# Substitutions in a nanobody against a *Streptomyces* tetratricopeptide repeat protein

The target is a tetratricopeptide repeat protein from *Streptomyces*.

Target sequence: QAADLHQRVLNDRERTLGPDHPNTLNSRNNLATTLNALGEHRQAADLHQRVLNDRERIHGPDHPNTLNSRNNLANALRDLGQYEQAADLHQQVLDDRERTLGPNHPDTLTSRHNLAVTRARLAGAGRRRWWQLPRRGEDA

Starting nanobody, numbered sequentially along the chain: DVQLQESGGGLVQAGGSLRLSCAASGSISSFYSAGWWRQAPGKEREFVARIYRSGSTFLADSVKGRFTISIDSAENTLALQMNRLKPEDTAVYYCFARGRRQYWGQGTQVTVSS

Here is the predicted structure of the unmutated complex.
Amino acid sequence: QAADLHQRVLNDRERTLGPDHPNTLNSRNNLATTLNALGEHRQAADLHQRVLNDRERIHGPDHPNTLNSRNNLANALRDLGQYEQAADLHQQVLDDRERTLGPNHPDTLTSRHNLAVTRARLAGAGRRRWWQLPRRGEDA
Amino acid sequence: DVQLQESGGGLVQAGGSLRLSCAASGSISSFYSAGWWRQAPGKEREFVARIYRSGSTFLADSVKGRFTISIDSAENTLALQMNRLKPEDTAVYYCFARGRRQYWGQGTQVTVSS
Repeated sequence: QAADLHQRVLNDRERTLGPDHPNTLNSRNNLATTLNALGEHRQAADLHQRVLNDRERIHGPDHPNTLNSRNNLANALRDLGQYEQAADLHQQVLDDRERTLGPNHPDTLTSRHNLAVTRARLAGAGRRRWWQLPRRGEDA
Repeated sequence: DVQLQESGGGLVQAGGSLRLSCAASGSISSFYSAGWWRQAPGKEREFVARIYRSGSTFLADSVKGRFTISIDSAENTLALQMNRLKPEDTAVYYCFARGRRQYWGQGTQVTVSS
């Protein structure tokens, strides 16, 4: 339901405003976020990657809107199980926000939290895989 | 500071192939991602392809199925294999690498004649 509405809005904005218009990019972002919440993590990540590329072109790689898109891509990739890539992206956002907003800014705190959650999942994924085979050289 | 240098551009007939390379002064594998943008005369820059250090890739719709992006760790280069080239692929191609900052090459011209 919500995904269908977001898709219709996106289609209308692409037709009337063009693919690069800020409202079109917001609509694509909203569709991607909704798809991720519905469990469509691959499709969400692909859409977030498109928005990220467009915002990098329009605003540059360090602009706040570009950082938001990088954060959203990282969350979709984390939910898809690509924890190393998600952690790399969250680290990039954290570094930029710490530099530009300071360590105690709410957006910086959010990035620190997102990185911590992603790293916890990465560590947990390693523990699950060990049940198949122990890591080399770590047998007691 | 990181320096990026593209090579492999040139003139090719439609339907032909080219392979672009981007050499880095530091280890290309240490960046979070690397890739290519292009700019045709009179047009805005266009994203072409990106590879993350995880190995995942993303290509623009206009080049999917024709272009392949890869990293050659032994040669310390980023590569773009371009097959079934079309006149609309004519552009200056810029490589980029993203670490804590984003670095760009100076560009290499690709011209596809019809």

All structures and binding changes described here are computational predictions, not measurements.

## Trial 1. Y52H and Q102I

Together, Y52H and Q102I are predicted to be strongly deleterious. In the starting binder, Tyr52 of CDR2 hydrogen-bonds to target Gln49 and rests against Gln85, while Gln102 of CDR3 lies against target Pro61. The variant cannot be placed reliably on the target. Histidine may be too short to replace tyrosine, but either substitution could be responsible. The starting design remains the incumbent, the best so far.

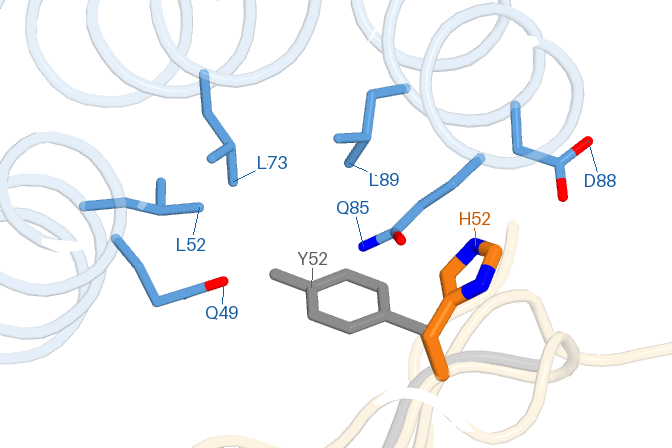
Y52H is overlaid on the starting pose near target Gln49 and Gln85, with the old side chain gray, the new one orange and target residues blue. Throughout, dashed lines are the polar contacts of just the one model drawn; the text counts only contacts that most of the models share.

## Trial 2. R50V

With R50V in CDR2, computed binding goes down. Binder Arg50 reaches a target helix, forming a hydrogen bond with Asn53 and a salt bridge with Glu56. Short, uncharged valine can supply neither interaction, which probably explains the loss, although the variant has no dependable pose to inspect.

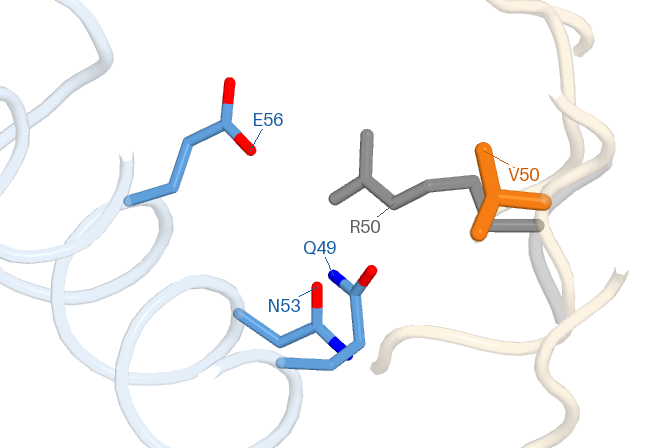
R50V is shown with target Gln49, Asn53 and Glu56.

## Trial 3. S56P

S56P is predicted to destabilize the complex. Ser56, in the binder's CDR2, hydrogen-bonds to target Gln85. Proline removes the hydroxyl and constrains the backbone, and either change might disturb the loop's fit to this polar surface. Its own contacts are uncertain.

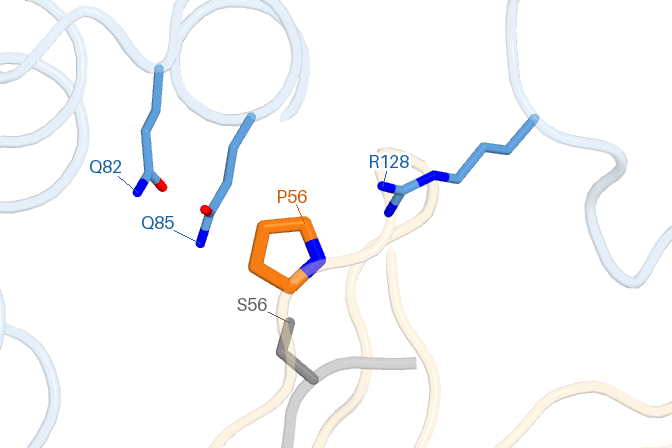
S56P appears with target Gln82, Gln85 and Arg128.

## Trial 4. R98H and G99T

The CDR3 pair R98H and G99T is predicted to be beneficial, and the variant becomes the incumbent. Binder Arg98 forms salt bridges with target Asp62 and Asp96, but also sits near the positive charge of target Arg70. His98 instead lies against target Gln92 and hydrogen-bonds to it, while binder Thr99 only grazes that residue. Framework Trp37 gains contact with target Glu56.

Relief of repulsion and the new hydrogen bond may outweigh the lost salt bridges. Replacing glycine could also stiffen the loop, so neither substitution can take sole credit.

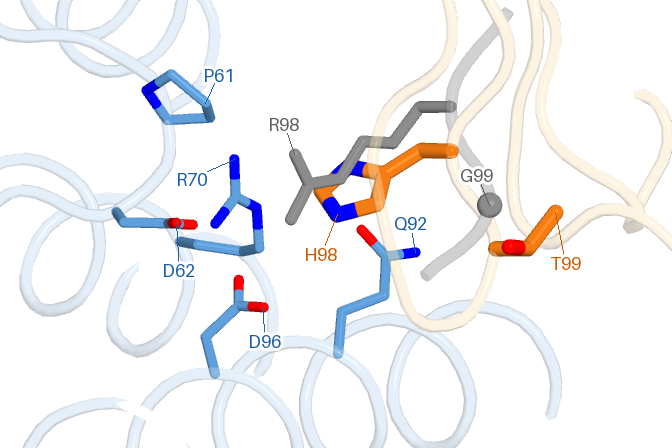
R98H and G99T are shown among target Asp62, Arg70, Gln92 and Asp96.

## Trial 5. S29Q, Y32K and Y52H

The variant carrying S29Q, Y32K and Y52H is predicted to bind far more weakly than the incumbent. In the binder's CDR1, Ser29 has no persistent partner, whereas Tyr32 lies across target Asp88, Gln91 and Gln92. Binder Tyr52 contacts target Gln49, Gln85 and Leu89. No reliable arrangement emerges for the variant, but losing both broad tyrosine rings from these helices is a plausible cause.

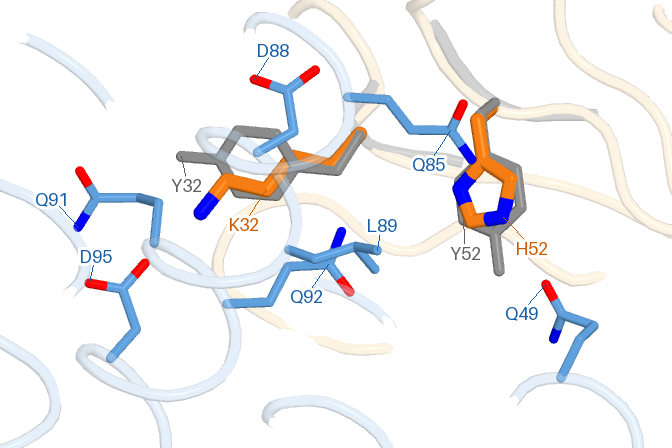
Y52H and Y32K are overlaid on the incumbent's pose near target Gln49, Gln85, Asp88 and Gln92.

## Trial 6. R50K and R100G

Computed binding falls sharply with R50K and R100G. Lysine keeps the charge of binder Arg50 but lacks the branched guanidinium group suited to engaging target Asn53 and Glu56 together. In CDR3, glycine removes the side chain through which Arg100 forms a salt bridge with target Asp95. The variant's pose is unresolved, and either loss could matter.

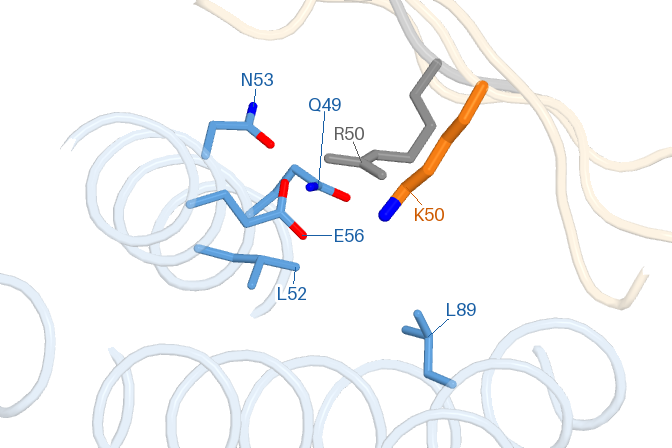
R50K is drawn beside target Asn53 and Glu56.

## Trial 7. S54E, F58W and R100F

Combining S54E, F58W and R100F is predicted to be highly damaging. The incumbent's Ser54 hydrogen-bonds to target Gln85, its Phe58 rests on target Gln49, and its Arg100 pairs with target Asp95. Glutamate and tryptophan may crowd the CDR2 interface, and phenylalanine cannot form a salt bridge. Without a trustworthy pose, the cause remains conjecture.

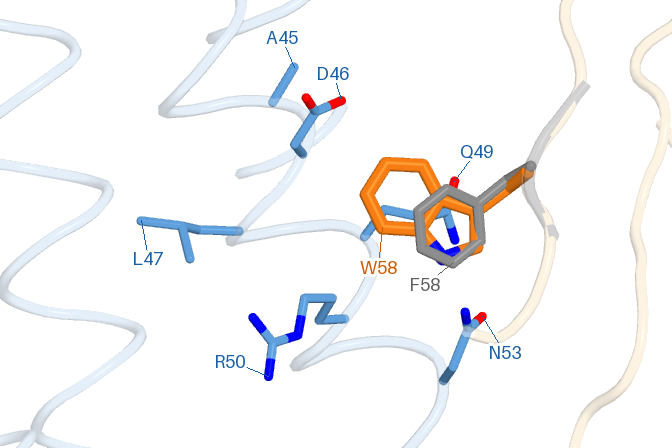
F58W is superimposed on the incumbent's pose near target Ala45, Asp46 and Gln49.

## Trial 8. Y52L and F58Y

Y52L with F58Y is predicted to destabilize the complex greatly. Both CDR2 positions contact target Gln49 in the incumbent, but their new contacts cannot be assigned. Leucine cannot reproduce the hydrogen bond of binder Tyr52, while tyrosine at position 58 adds a hydroxyl that may be hard to accommodate. Every replacement of Tyr52 so far accompanies a large predicted loss, though never in isolation.

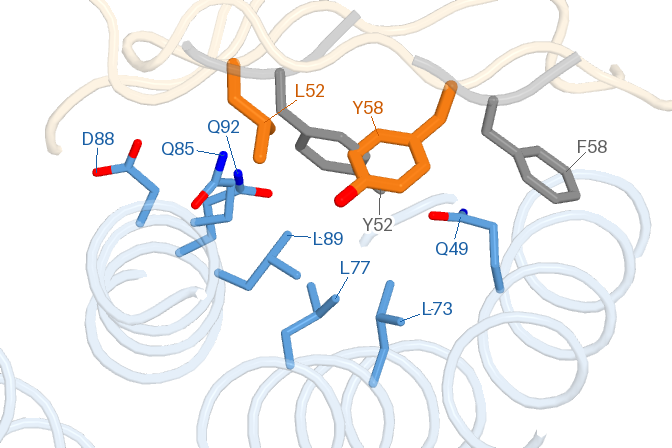
Y52L and F58Y are shown with target Gln49, Gln85 and Leu89.

## Trial 9. S29Y, Y32F and R50H

Much weaker binding is predicted for S29Y, Y32F and R50H together, and the binder has no well-defined placement. Phenylalanine retains the ring that binder Tyr32 lays against target Asp88, Gln91 and Gln92, and binder Ser29 has no lasting contact to lose. R50H is a reasonable suspect, since a short, mostly neutral histidine is poorly suited to pairing with target Glu56, but the trial does not isolate it.

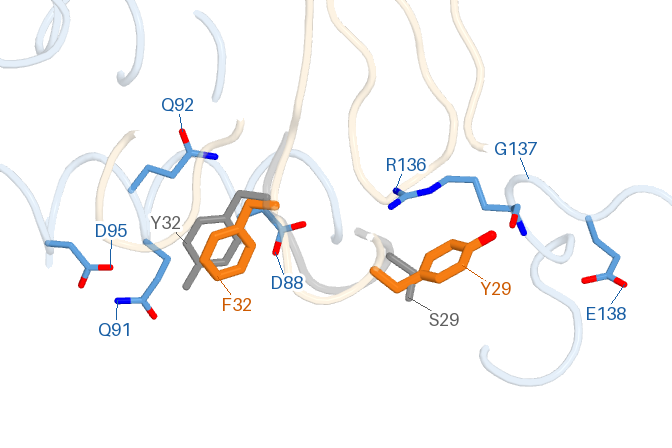
Y32F and S29Y are overlaid on the incumbent's pose with target Asp88, Gln91, Gln92 and Arg136.

## Trial 10. Y32L and S54D

The pair Y32L and S54D is predicted to be severely deleterious. Leucine replaces the flat ring of binder Tyr32 with a branched chain that may fit less well around target Gln92. Aspartate replaces the Ser54 hydroxyl, which can donate or accept a hydrogen bond at target Gln85, with a charge that is costly to shield from water. Neither explanation can be checked, as the new contacts are uncertain.

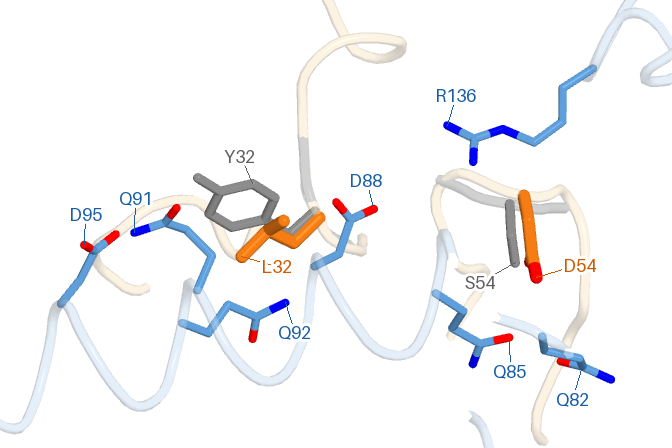
Y32L and S54D are placed on the incumbent's pose near target Gln85, Asp88 and Gln92.

## Trial 11. I28M, S29R and Y32D

When CDR1 receives I28M, S29R and Y32D, computed binding drops steeply. Of these binder positions, only Tyr32 consistently touches the target in the incumbent. Aspartate removes its aromatic surface and could be repelled by target Asp88. The variant yields no credible pose, and the other substitutions might also alter the loop's shape.

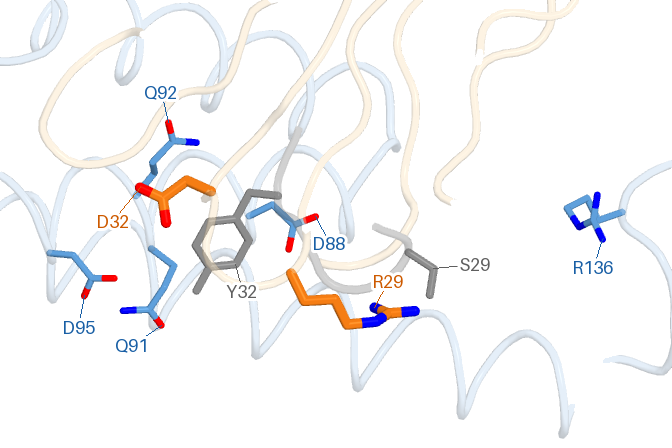
Y32D and S29R appear with target Asp88, Gln92, Asp95 and Arg136.

## Trial 12. S54D and H98T

S54D together with H98T is predicted to be very damaging. Both replace hydrogen-bonding binder residues: Ser54 engages target Gln85, and His98 engages target Gln92. The shorter threonine may not reach its partner, although the bound geometry is unclear. The recurrence of S54D suggests, without proving, that negative charge suits position 54 poorly.

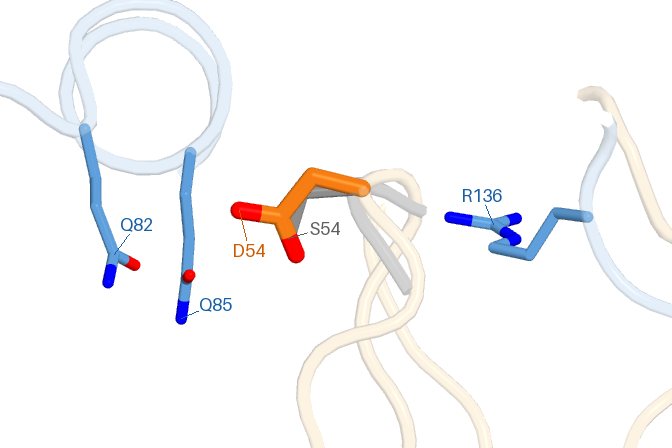
S54D is overlaid on the incumbent's pose with target Gln82, Gln85 and Arg136.

## Trial 13. S56T

S56T is predicted to stabilize the complex, and it joins R98H and G99T in the incumbent. Threonine keeps a hydroxyl and adds a methyl group, and the hydrogen bond moves from target Gln85 to Gln82 in the adjoining loop.

The binder shifts as well. Its Phe58 gains contact with target Ala45 and Asp46, and framework Lys64 forms a salt bridge with that same aspartate. In exchange, binder Tyr32 leaves target Asp88, and binder Trp37 leaves target Glu56 and Arg57. The gain may therefore come from the new seating as much as from the local bond.

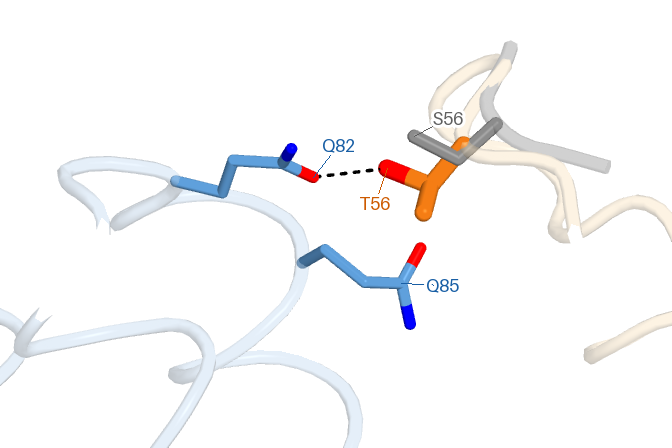
S56T is shown with target Gln82 and Gln85.

## Trial 14. R53H

R53H in CDR2 is predicted to weaken binding greatly. Binder Arg53 forms a salt bridge with target Asp88, which histidine scarcely reaches. Elsewhere, the binder loses the Lys64 salt bridge to target Asp46, the Phe58 contact with target Ala45 and a Gln102 hydrogen bond to target Glu56. Its Trp37 regains target Arg57 and its Thr56 bonds to target Gln85. The penalty may reflect this wider rearrangement and cannot be assigned to the Asp88 salt bridge alone.

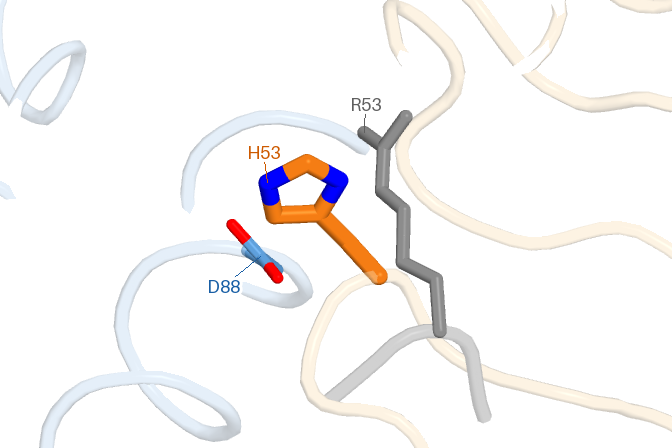
R53H is drawn with target Asp88.

## Trial 15. Y32H, R53K and Q102L

With Y32H, R53K and Q102L, the nanobody is predicted to bind more tightly, and all three are kept. Binder His32 preserves the contact with target Gln92 and adds a hydrogen bond to it. Binder Leu102 trades the hydrogen bond to target Glu56 for packing against it, while still touching target Pro61, whose ring suits a nonpolar partner. Framework Trp37 returns to target Arg57.

Binder Lys53, however, loses the salt bridge to target Asp88 and only brushes Gln85. That bridge is thus dispensable in this combination, perhaps because the other changes compensate, though their separate effects are unknown.

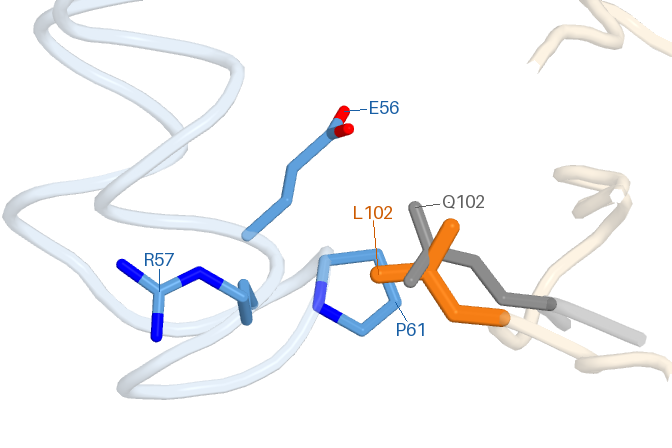
Q102L is shown with target Glu56, Arg57 and Pro61.

## The resulting design

The best design carries Y32H, R53K, S56T, R98H, G99T and Q102L. It is predicted to bind far more tightly than the starting nanobody, through a confidently modelled interface.

Final sequence: DVQLQESGGGLVQAGGSLRLSCAASGSISSFHSAGWWRQAPGKEREFVARIYKSGTTFLADSVKGRFTISIDSAENTLALQMNRLKPEDTAVYYCFAHTRRLYWGQGTQVTVSS

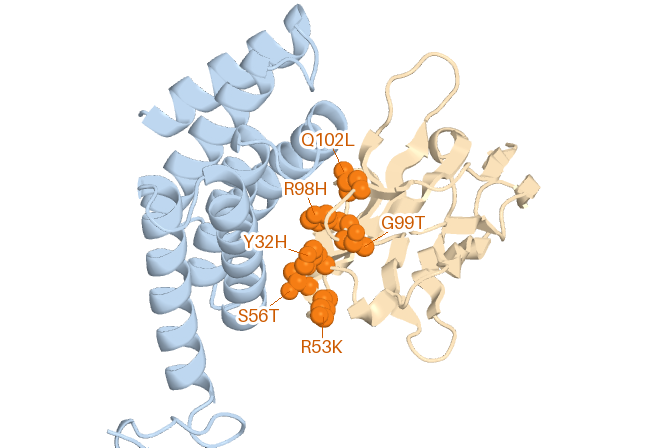
The final complex has the target in pale blue, the binder in pale orange and the side chains that differ from the start as orange spheres.

## What the target wants from a binder

The predictions favor a CDR2 that combines hydrogen bonding with aromatic packing. Binder Arg50 engages target Asn53 and Glu56, Tyr52 covers target Gln49, Gln85 and Leu89, and Phe58 lies on target Ala45, Asp46 and Gln49. Small hydroxyl side chains suit the target's glutamines, with serine at binder position 54 for Gln85 and threonine at 56 for Gln82. Framework Trp37 and Phe47 add aromatic contact around target Asn53, and Lys64 offers a positive charge to target Asp46.

Around this core, the favored binder has His32 bonding to target Gln92, and His98 and Leu102 against target Pro61, although each is supported only in combination with other substitutions.

The single substitutions argue against valine at binder position 50, histidine at 53 and proline at 56. With less certainty, the combined ones argue against other replacements of Arg50, smaller residues at 52, acidic residues at 54 and the loss of Arg100.